The site considered here sets an awkward chemical problem. An exposed strand and a neighbouring helix of the target offer a greasy surface, but acidic, basic and amide side chains interrupt it and border it. A binder must cover the greasy part without stranding those polar groups or setting like charges against each other. The target was uridine kinase from Heterotrichida, an enzyme of the family that phosphorylates uridine to its monophosphate. The binder was a minibinder, a small standalone protein. All structures and effects described below came from a structural model; they are plausible predictions that no experiment has tested.

Target, uridine kinase: MNRPFLIGVTGGSASGKTSLSTAIHDSLGTIDSSMISVDSFYKDLTEDELQHVSDYNFDHPNAFSFTELLSALQKLQNNEVVEIPVYDYVRYKRTGETISVKPTKIIIVEGIMALYDKEVRDMFNLKIFVYTDDDERLARRILRDTQIRGRDIVSIISWYRRFVKPAFDEFISPVMKYADLIIPRGVENKVALDLLVNNLRNKV

Starting binder: MPYLSEETLRDLIRMYEEKGLIYVRDPDGDGALYSSDPEENLYAFLRRIFGMSEEDARATLRRIVRYVEENR

Here is the predicted structure of the unmutated complex.
Amino acid sequence: MNRPFLIGVTGGSASGKTSLSTAIHDSLGTIDSSMISVDSFYKDLTEDELQHVSDYNFDHPNAFSFTELLSALQKLQNNEVVEIPVYDYVRYKRTGETISVKPTKIIIVEGIMALYDKEVRDMFNLKIFVYTDDDERLARRILRDTQIRGRDIVSIISWYRRFVKPAFDEFISPVMKYADLIIPRGVENKVALDLLVNNLRNKV
Amino acid sequence: MPYLSEETLRDLIRMYEEKGLIYVRDPDGDGALYSSDPEENLYAFLRRIFGMSEEDARATLRRIVRYVEENR
């Protein structure tokens, strides 16, 4: 069995990285593929952090277990099935349940921190940065969070300014230099999607 | 010269004609170099993403450039 072809997809919050990753997966047709969200590897918050969750930076690299992500990718490269954690966003802890991911021909790993950790980054055969301007990403967050999550605009903007934008500037934007491709506008970029999918079909 | 479907060729022509549609890292690997020169950007895409040899990438690029010139 050939080793899985690993694709890392990153970008800022609300950049379209998840929708592009889903579109790639769905467009591969009969080619066997799997998706892993880096968000599954959020750490459990401690009791102190839970008491001050409004001060917890979920956009900081320290919020994630890259050691576990790396181990999962290494197992997949050895053609082993892996168990991916399920995170409870109400309790801010893992549920104890897992989702099995098998070593399919193509494995797409997506998240804001997908290219951050060097050892994880070096596992990818293809590295993609989905680029969307800061103002568009903020606008998307406002629409999503007001319409779907019932949050007020002042809170959304305050959180963006306090955590999301600084983390993007410090930890996410700088990994663009490691990407093989920078794809503006995510899934709306049909030419990029089509070229990428057609190329992937030829690799497997 | 590697085979390219009509759809793929059309998409590559779009990439050549529309600046900033896709950015590619420099295949020499010394850092992230993104070119606004459509020929350099397409060449890098053919080399890095399609995995073409230097010869095949140059031949493909010339084919696309010729097609665009002949259909103006």

On the target, the helix presented Val191, Ala192 and Leu195, with Asp194 among them and Asn198 and Asn199 further along. The strand presented Leu181 and Ile182, with Lys177 and Asp180 close by. The binder met this surface with its first helix, a long loop and its second helix. In the loop, Tyr23 and Arg25 paired through their backbones with target Ile182 and Asp180. Each variant below was compared with the working design, meaning the best design at that point.

**Asp11Asn + Pro27Tyr**

Asp11, in the binder's first helix, packed on target Val191 and Leu195 but placed its negative charge near Asp194. Pro27, in the loop, had no steady contact. What happened to predicted binding with Asp11Asn + Pro27Tyr was that it went up, and both replacements were carried forward. Asn11 kept the packing without the like charge, and Tyr27 hydrogen-bonded to Asp180. Arg48 lost its salt bridge with Asp180, evidently a tolerable loss. Relief of repulsion at Asp194 probably contributed, though the replacements were not separated.

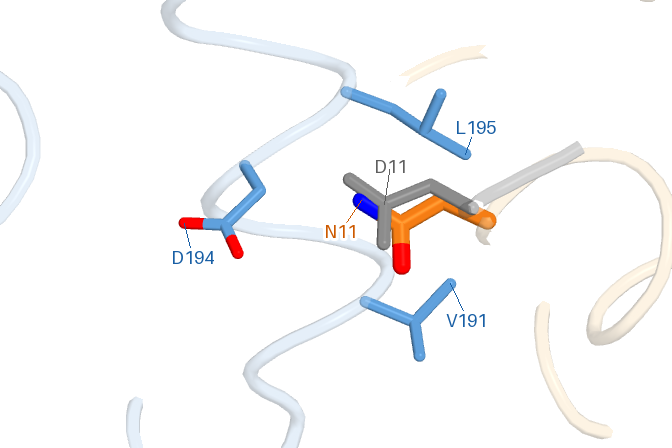
Close-up of Asp11Asn near target Val191, Asp194 and Leu195, with the old side chain in gray, the new one in orange and the target's residues in blue. Only one of the repeated predictions is pictured each time, with dashes for its possible hydrogen bonds; the text goes by what most predictions agree on, which may be fewer bonds.

**Asn11Phe + Val24Tyr**

Asn11 now packed on target Val191 and Leu195, while Val24, in the loop, packed on Leu181. Binding was evaluated for Asn11Phe + Val24Tyr, which was predicted to hurt it badly; the working design stood. The model gave no dependable placement for this variant, so its contacts could not be read. Both replacements put a bulky aromatic ring where a smaller side chain had fitted, and excess size is a likely reason.

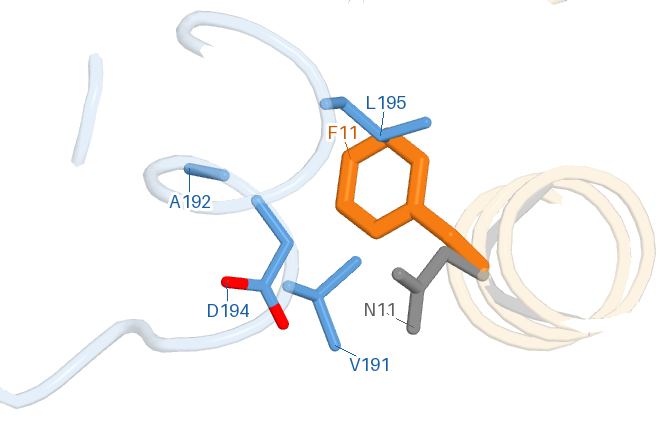
Close-up of Asn11Phe, laid onto the pose of the earlier design, near target Val191, Ala192, Asp194 and Leu195.

**Leu12Tyr + Glu18Gly + Arg25Phe**

Leu12 packed on target Leu195 from the first helix, and Glu18 lightly touched Arg185. Arg25 packed on Ala179 and Asp180, and its side chain hydrogen-bonded to the backbone of Tyr178. Variant Leu12Tyr + Glu18Gly + Arg25Phe was put on the binder; predicted affinity decreased greatly relative to the working design, which was retained. Again the modelled complex was too uncertain to give contacts. Phe25 could not have replaced the charge of arginine beside Asp180, which may have mattered, but the three changes cannot be told apart.

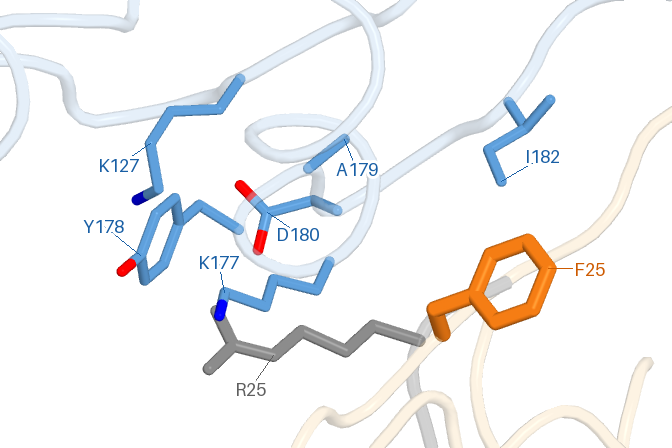
Close-up of Arg25Phe near target Lys127, Lys177, Tyr178, Ala179, Asp180 and Ile182.

**Leu21Ala + Ala32Ser**

The backbone of Leu21 hydrogen-bonded to target Asn189 while its side chain packed on Val191. Ala32, also in the loop, made slight contact with Lys177. The short version for Leu21Ala + Ala32Ser: likely much worse binding, by prediction, and neither replacement was kept. Ala21 preserved the backbone bond but lost the packing on Val191, and Asn11 lost its packing there too. New contacts from Met15 and Leu33 did not compensate. The likeliest reason is that alanine was too small to cover the greasy surface at Val191.

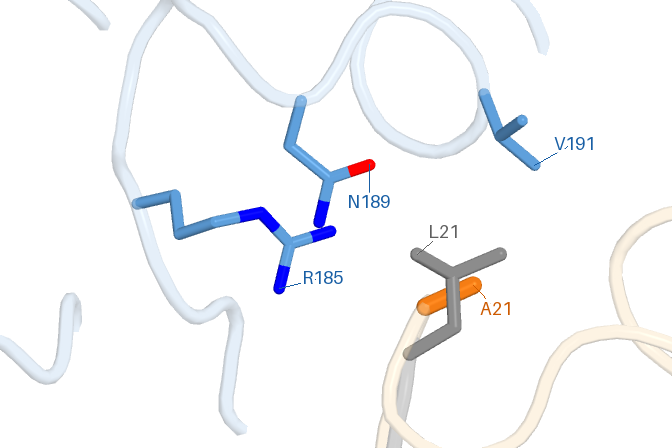
Close-up of Leu21Ala near target Arg185, Asn189 and Val191.

**Glu7Tyr + Tyr23Ala + Tyr27Lys**

Glu7, in the first helix, lay near target Asp194, a pairing of like charges. Tyr23 packed on Ile182 and Pro184 as well as pairing through its backbone with Ile182, and Tyr27 hydrogen-bonded to Asp180. With Glu7Tyr + Tyr23Ala + Tyr27Lys, the binder was predicted to bind the target far less avidly, so the working design was unchanged. No trustworthy arrangement emerged from the model. Alanine has too little surface to replace the tyrosine ring over Ile182 and Pro184, which is a reasonable but unisolated explanation.

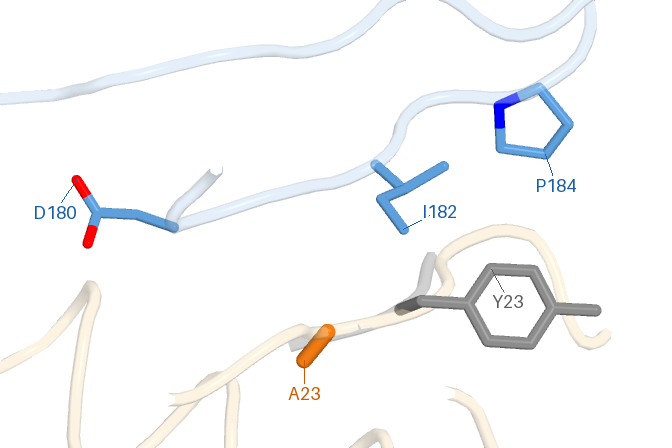
Close-up of Tyr23Ala near target Asp180, Ile182 and Pro184.

**Glu18Arg + Ile22Leu**

Glu18 remained in light contact with target Arg185, and Ile22 packed on Ala192. What happened to predicted binding with Glu18Arg + Ile22Leu was that it went down, and the variant was set aside. Leu22 still packed on Ala192, and Met15 gained packing on Leu195. Arg18, however, now sat near Arg185. Repulsion between these positive charges is the plainest candidate for the loss, although a subtler effect of Leu22 cannot be excluded.

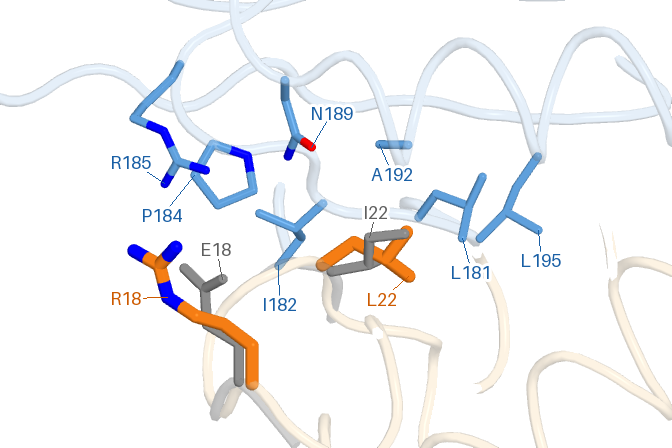
Close-up of Ile22Leu and Glu18Arg near target Leu181, Ile182, Pro184, Arg185, Asn189, Ala192 and Leu195.

**Ala32Val + Phe50Leu**

Ala32 lightly touched target Lys177, and Phe50, in the second helix, packed on Asn199. Binding was evaluated for Ala32Val + Phe50Leu, which was predicted neither to help nor to hurt it; the working design was kept. Leu50 packed on Asn199 as Phe50 had, while Val32 made no steady contact. Tyr27 lost its hydrogen bond to Asp180 without a visible penalty. The retained packing suggests that this spot needs a greasy side chain more than an aromatic one.

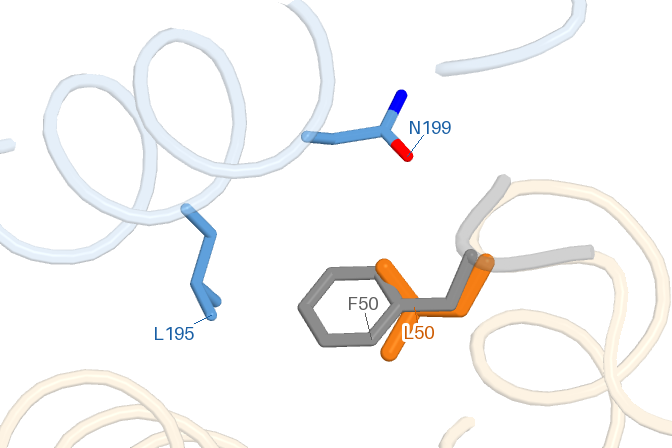
Close-up of Phe50Leu near target Leu195 and Asn199.

**Tyr34Phe + Ile49Phe**

The side chain of Tyr34, in the loop, hydrogen-bonded to the backbone of target Met176 and Ala179 and packed on Ile182. Ile49, in the second helix, packed on Leu181, and its backbone hydrogen-bonded to Asn199. Variant Tyr34Phe + Ile49Phe was put on the binder; predicted affinity decreased relative to the working design, which remained in place. Phe49 extended its packing to Leu126 and Asn199, and Arg48 regained its salt bridge with Asp180. Phe34 still packed but lacked the hydroxyl group, so its hydrogen bonds were gone. That loss is the likelier reason, since Phe49 gave up no contact of its own.

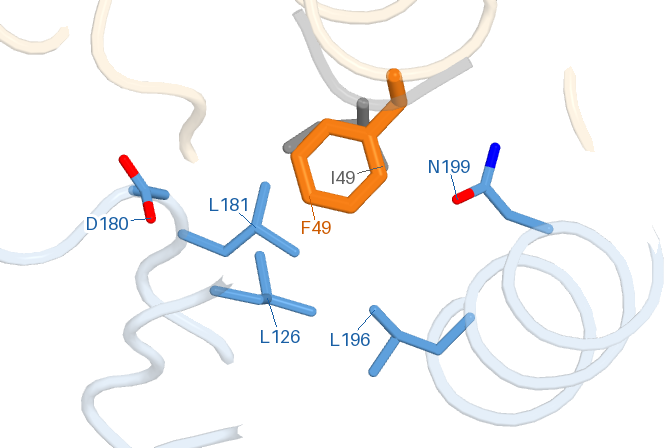
Close-up of Ile49Phe near target Leu126, Asp180, Leu181, Leu196 and Asn199.

**Gly20Ser + Phe45His**

Gly20, in the loop, brushed against target Pro184, while Phe45, in the second helix, packed on Leu181 and Leu195. The short version for Gly20Ser + Phe45His: likely far worse binding, by prediction, and the working design carried on. The modelled binder shifted on the target. Ser20 gained hydrogen bonds to Asn189 and packing on Val191, but His45 kept only slight contact with Leu195. Thr8 also lost its hydrogen bond to Asn198. A polar histidine is a poorer match than phenylalanine for these leucines, which may explain much of the loss.

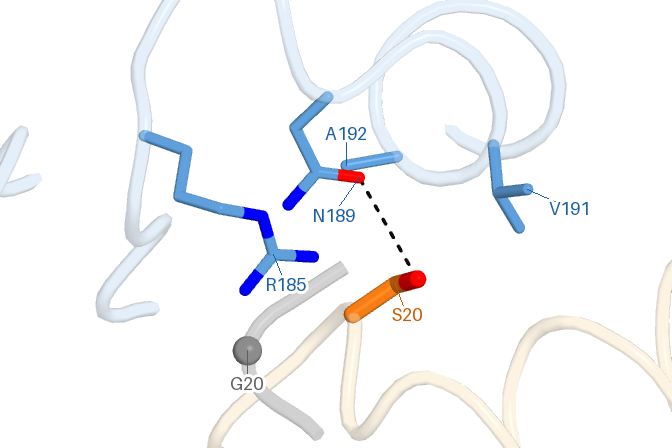
Close-up of Gly20Ser, with the old binder laid onto the new pose, near target Arg185, Asn189, Val191 and Ala192.

**Glu7Asp + Gly20Gln + Phe50Leu**

Glu7 still faced target Asp194, Gly20 grazed Pro184, and Phe50 packed on Asn199. With Glu7Asp + Gly20Gln + Phe50Leu, the binder was predicted to bind the target less avidly, and none of the replacements was adopted. Asp7 no longer crowded Asp194, Gln20 touched Pro184 as slightly as glycine had, and Leu50 kept its packing. Arg25 lost its hydrogen bond to the backbone of Tyr178. The contacts do not clearly explain the result. Phe50Leu is a weak suspect, because it had appeared in a variant predicted to match the working design.

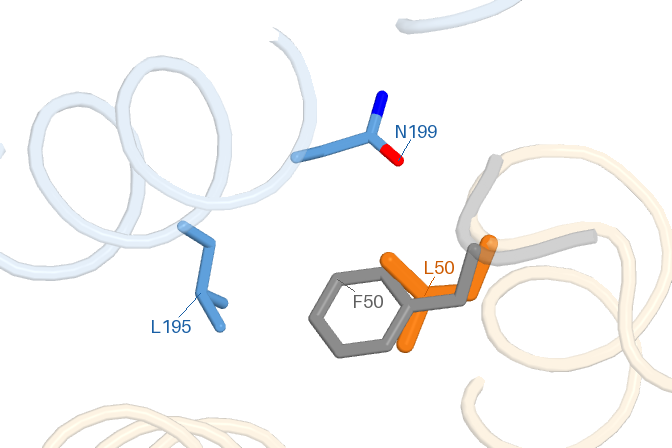
Close-up of Phe50Leu near target Leu195 and Asn199.

**Arg14Gln + Lys19Pro + Arg25Gly**

Arg14, in the first helix, packed on target Val191, and Lys19, in the loop, touched nothing steadily. Arg25 packed on Ala179 and Asp180, hydrogen-bonded to the backbone of Tyr178, and paired through its own backbone with Asp180. What happened to predicted binding with Arg14Gln + Lys19Pro + Arg25Gly was that it went up, and all three replacements entered the working design. Gln14 kept the packing on Val191. Gly25 gave up the side-chain contacts but kept the backbone pairing. Ala32 now paired through its backbone with Lys177, and Arg48 formed a salt bridge with Asp180. The small glycine may have made room for these contacts, but the shares of the three changes remained unknown.

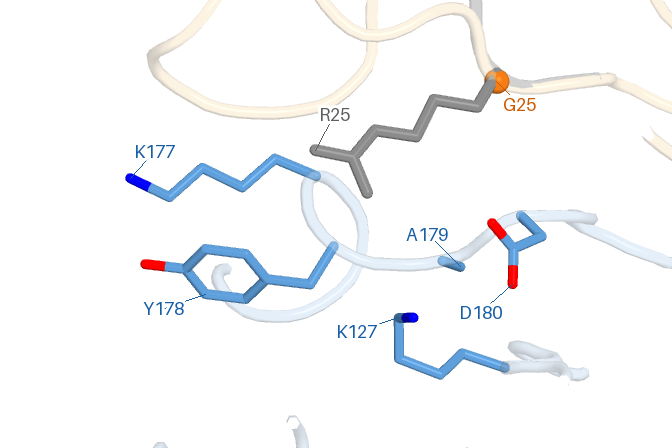
Close-up of Arg25Gly near target Lys127, Lys177, Tyr178, Ala179 and Asp180.

**Glu7Arg + Gly25Arg + Phe50Tyr**

Glu7 lay near target Asp194, Gly25 paired through its backbone with Asp180, and Phe50 packed on Asn199. Binding was evaluated for Glu7Arg + Gly25Arg + Phe50Tyr, which was predicted to hurt it, so the working design was not altered. On paper the contacts improved: Arg7 formed a salt bridge with Asp194, and Tyr50 hydrogen-bonded to Asn198 and to the backbone of Leu195. Arg25 regained packing on Ala179 and Asp180, but Ala32 lost its backbone bond to Lys177. The bulk of Arg25 may have disturbed that pairing, though the evidence was not decisive.

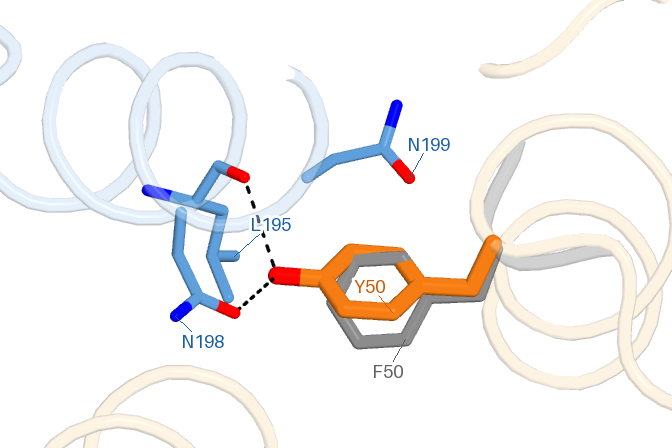
Close-up of Phe50Tyr near target Leu195, Asn198 and Asn199.

**Leu12Ala + Leu21Asp + Phe45Ile**

These residues formed much of the binder's greasy contact: Leu12 packed on target Leu195, Leu21 on Val191, and Phe45 on Leu181 and Leu195. Variant Leu12Ala + Leu21Asp + Phe45Ile was put on the binder; predicted affinity decreased greatly relative to the working design, which was left as it was. The model could not place the variant reliably. Putting a charged aspartate against Val191 while trimming greasy side chains elsewhere probably weakened the packing, but no single replacement can be blamed.

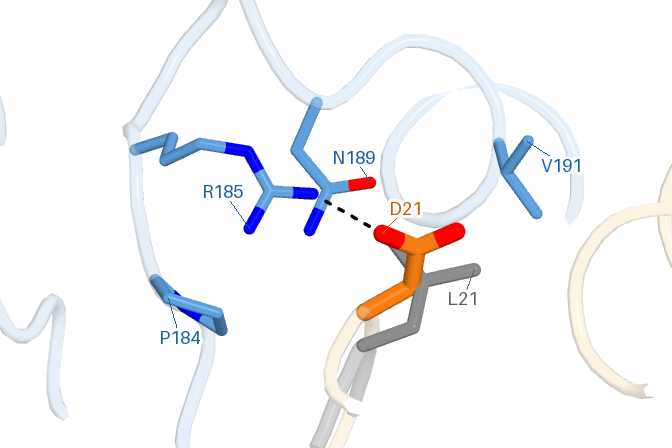
Close-up of Leu21Asp near target Pro184, Arg185, Asn189 and Val191.

**Gln14Arg + Gly25Arg**

Gln14 packed on target Val191, and Gly25 paired with Asp180 through its backbone. This variant restored the original arginines while leaving Pro19 in place. The short version for Gln14Arg + Gly25Arg: likely worse binding, by prediction, and Gln14 and Gly25 stayed. Arg14 packed on Val191 just as Gln14 had. Arg25 packed on Ala179 and Asp180, yet Ala32 again lost its backbone bond to Lys177. The bulk of Arg25 is again the likelier cause, because position 14 showed no change in contact.

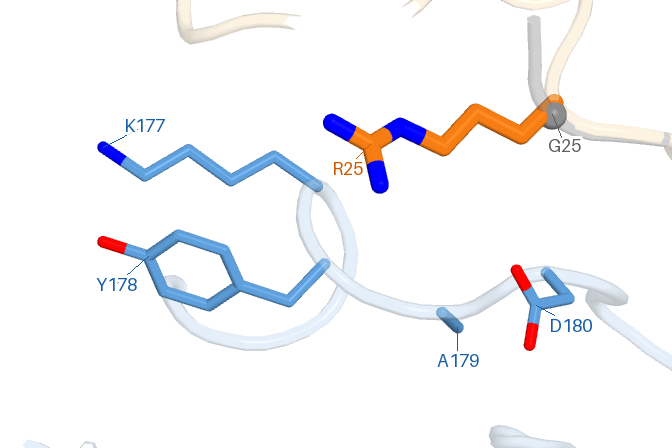
Close-up of Gly25Arg near target Lys177, Tyr178, Ala179 and Asp180.

**Leu21Gln + Tyr34Met**

Leu21 packed on target Val191 and hydrogen-bonded through its backbone to Asn189. Tyr34 packed on Ile182 and hydrogen-bonded to the backbone of Met176 and Ala179. With Leu21Gln + Tyr34Met, the binder was predicted to bind the target far less avidly, and the working design was preserved. Gln21 kept its old contacts and added a hydrogen bond to Arg185. Met34 barely reached Ile182 and lost the hydrogen bonds; Ala32 and Arg48 also lost their contacts with Lys177 and Asp180. Methionine has neither the ring nor the hydroxyl of tyrosine, which probably accounts for part of the loss.

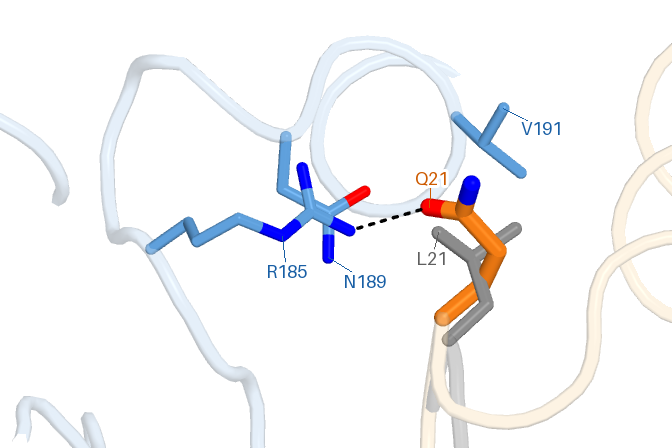
Close-up of Leu21Gln near target Arg185, Asn189 and Val191.

**Val24Arg + Ala32Glu + Tyr34Gln**

Val24 packed on target Leu181, Ala32 paired through its backbone with Lys177, and Tyr34 held Ile182 and the backbone of Met176 and Ala179. What happened to predicted binding with Val24Arg + Ala32Glu + Tyr34Gln was that it went down sharply, and none of these replacements was retained. Arg24 made only glancing contacts, and Glu32 and Gln34 made no steady ones. Gly25 shifted its backbone pairing from Asp180 to Ala179, and Arg48 came near Lys127, a like charge. Replacing greasy Val24 with a charged side chain over Leu181 was probably unfavourable, alongside the loss of Tyr34's contacts.

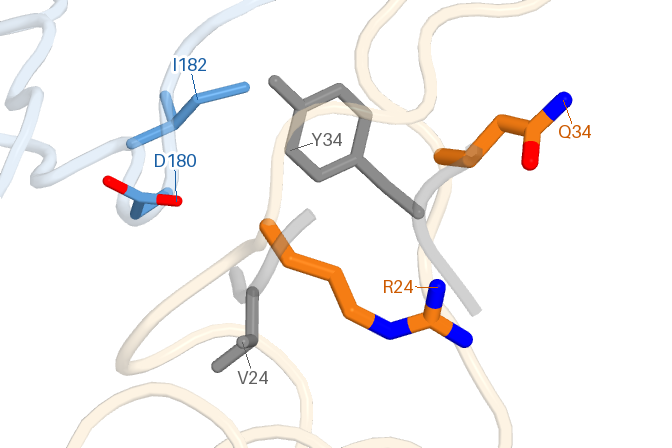
Close-up of Tyr34Gln and Val24Arg, with the old binder laid onto the new pose, near target Asp180 and Ile182.

**The final design and what the site favors**

The best design overall carried Asp11Asn, Arg14Gln, Lys19Pro, Arg25Gly and Pro27Tyr, and its predicted binding was far better than that of the starting binder.

Final binder: MPYLSEETLRNLIQMYEEPGLIYVGDYDGDGALYSSDPEENLYAFLRRIFGMSEEDARATLRRIVRYVEENR

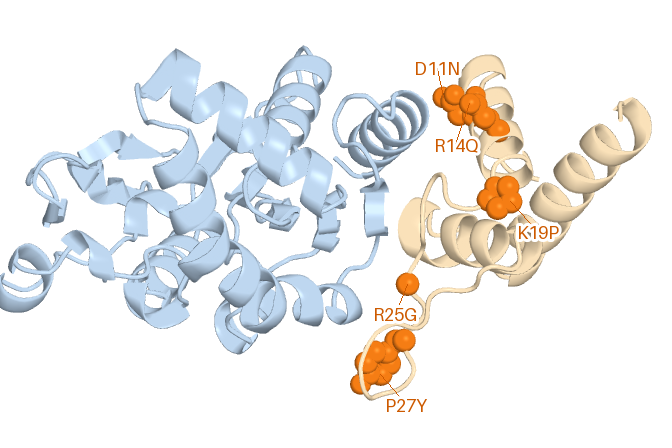
The whole final complex, with the target in pale blue, the binder in pale orange and the side chains that differ from the start as orange spheres.

The predictions favor a binder that covers target Val191, Leu195 and Leu181 with well-fitted greasy side chains. Leu12, Leu21, Val24 and Phe45 did this, and every variant that changed any of them was predicted to be far worse, though always alongside other replacements. At position 21, neither a retained backbone bond nor added polar contact rescued the variants.

Tyr34 appears to need both its ring and its hydroxyl group: phenylalanine, methionine and glutamine all occurred in variants that lost its hydrogen bonds and were predicted to bind less well. Tyr23 probably matters for its cover of Ile182 and Pro184, on thinner evidence. Position 50 is more forgiving, since leucine could stand in for phenylalanine in a variant predicted to match the working design.

Near Asp194, the predictions favor a neutral asparagine at position 11 over aspartate, while phenylalanine there came with a large predicted loss. Near Asp180, they favor a small glycine at position 25, with Arg48 supplying the positive charge; arginine at position 25 accompanied a predicted loss each time it returned. Gln14 was never separated from that change, and Pro19 and Tyr27 remain unproven contributors. The things to avoid are polar or charged side chains over the greasy surface, excess bulk at positions 11, 24 and 25, and, more tentatively, a positive charge facing Arg185. Additional contacts alone were not a reliable guide to better predicted binding.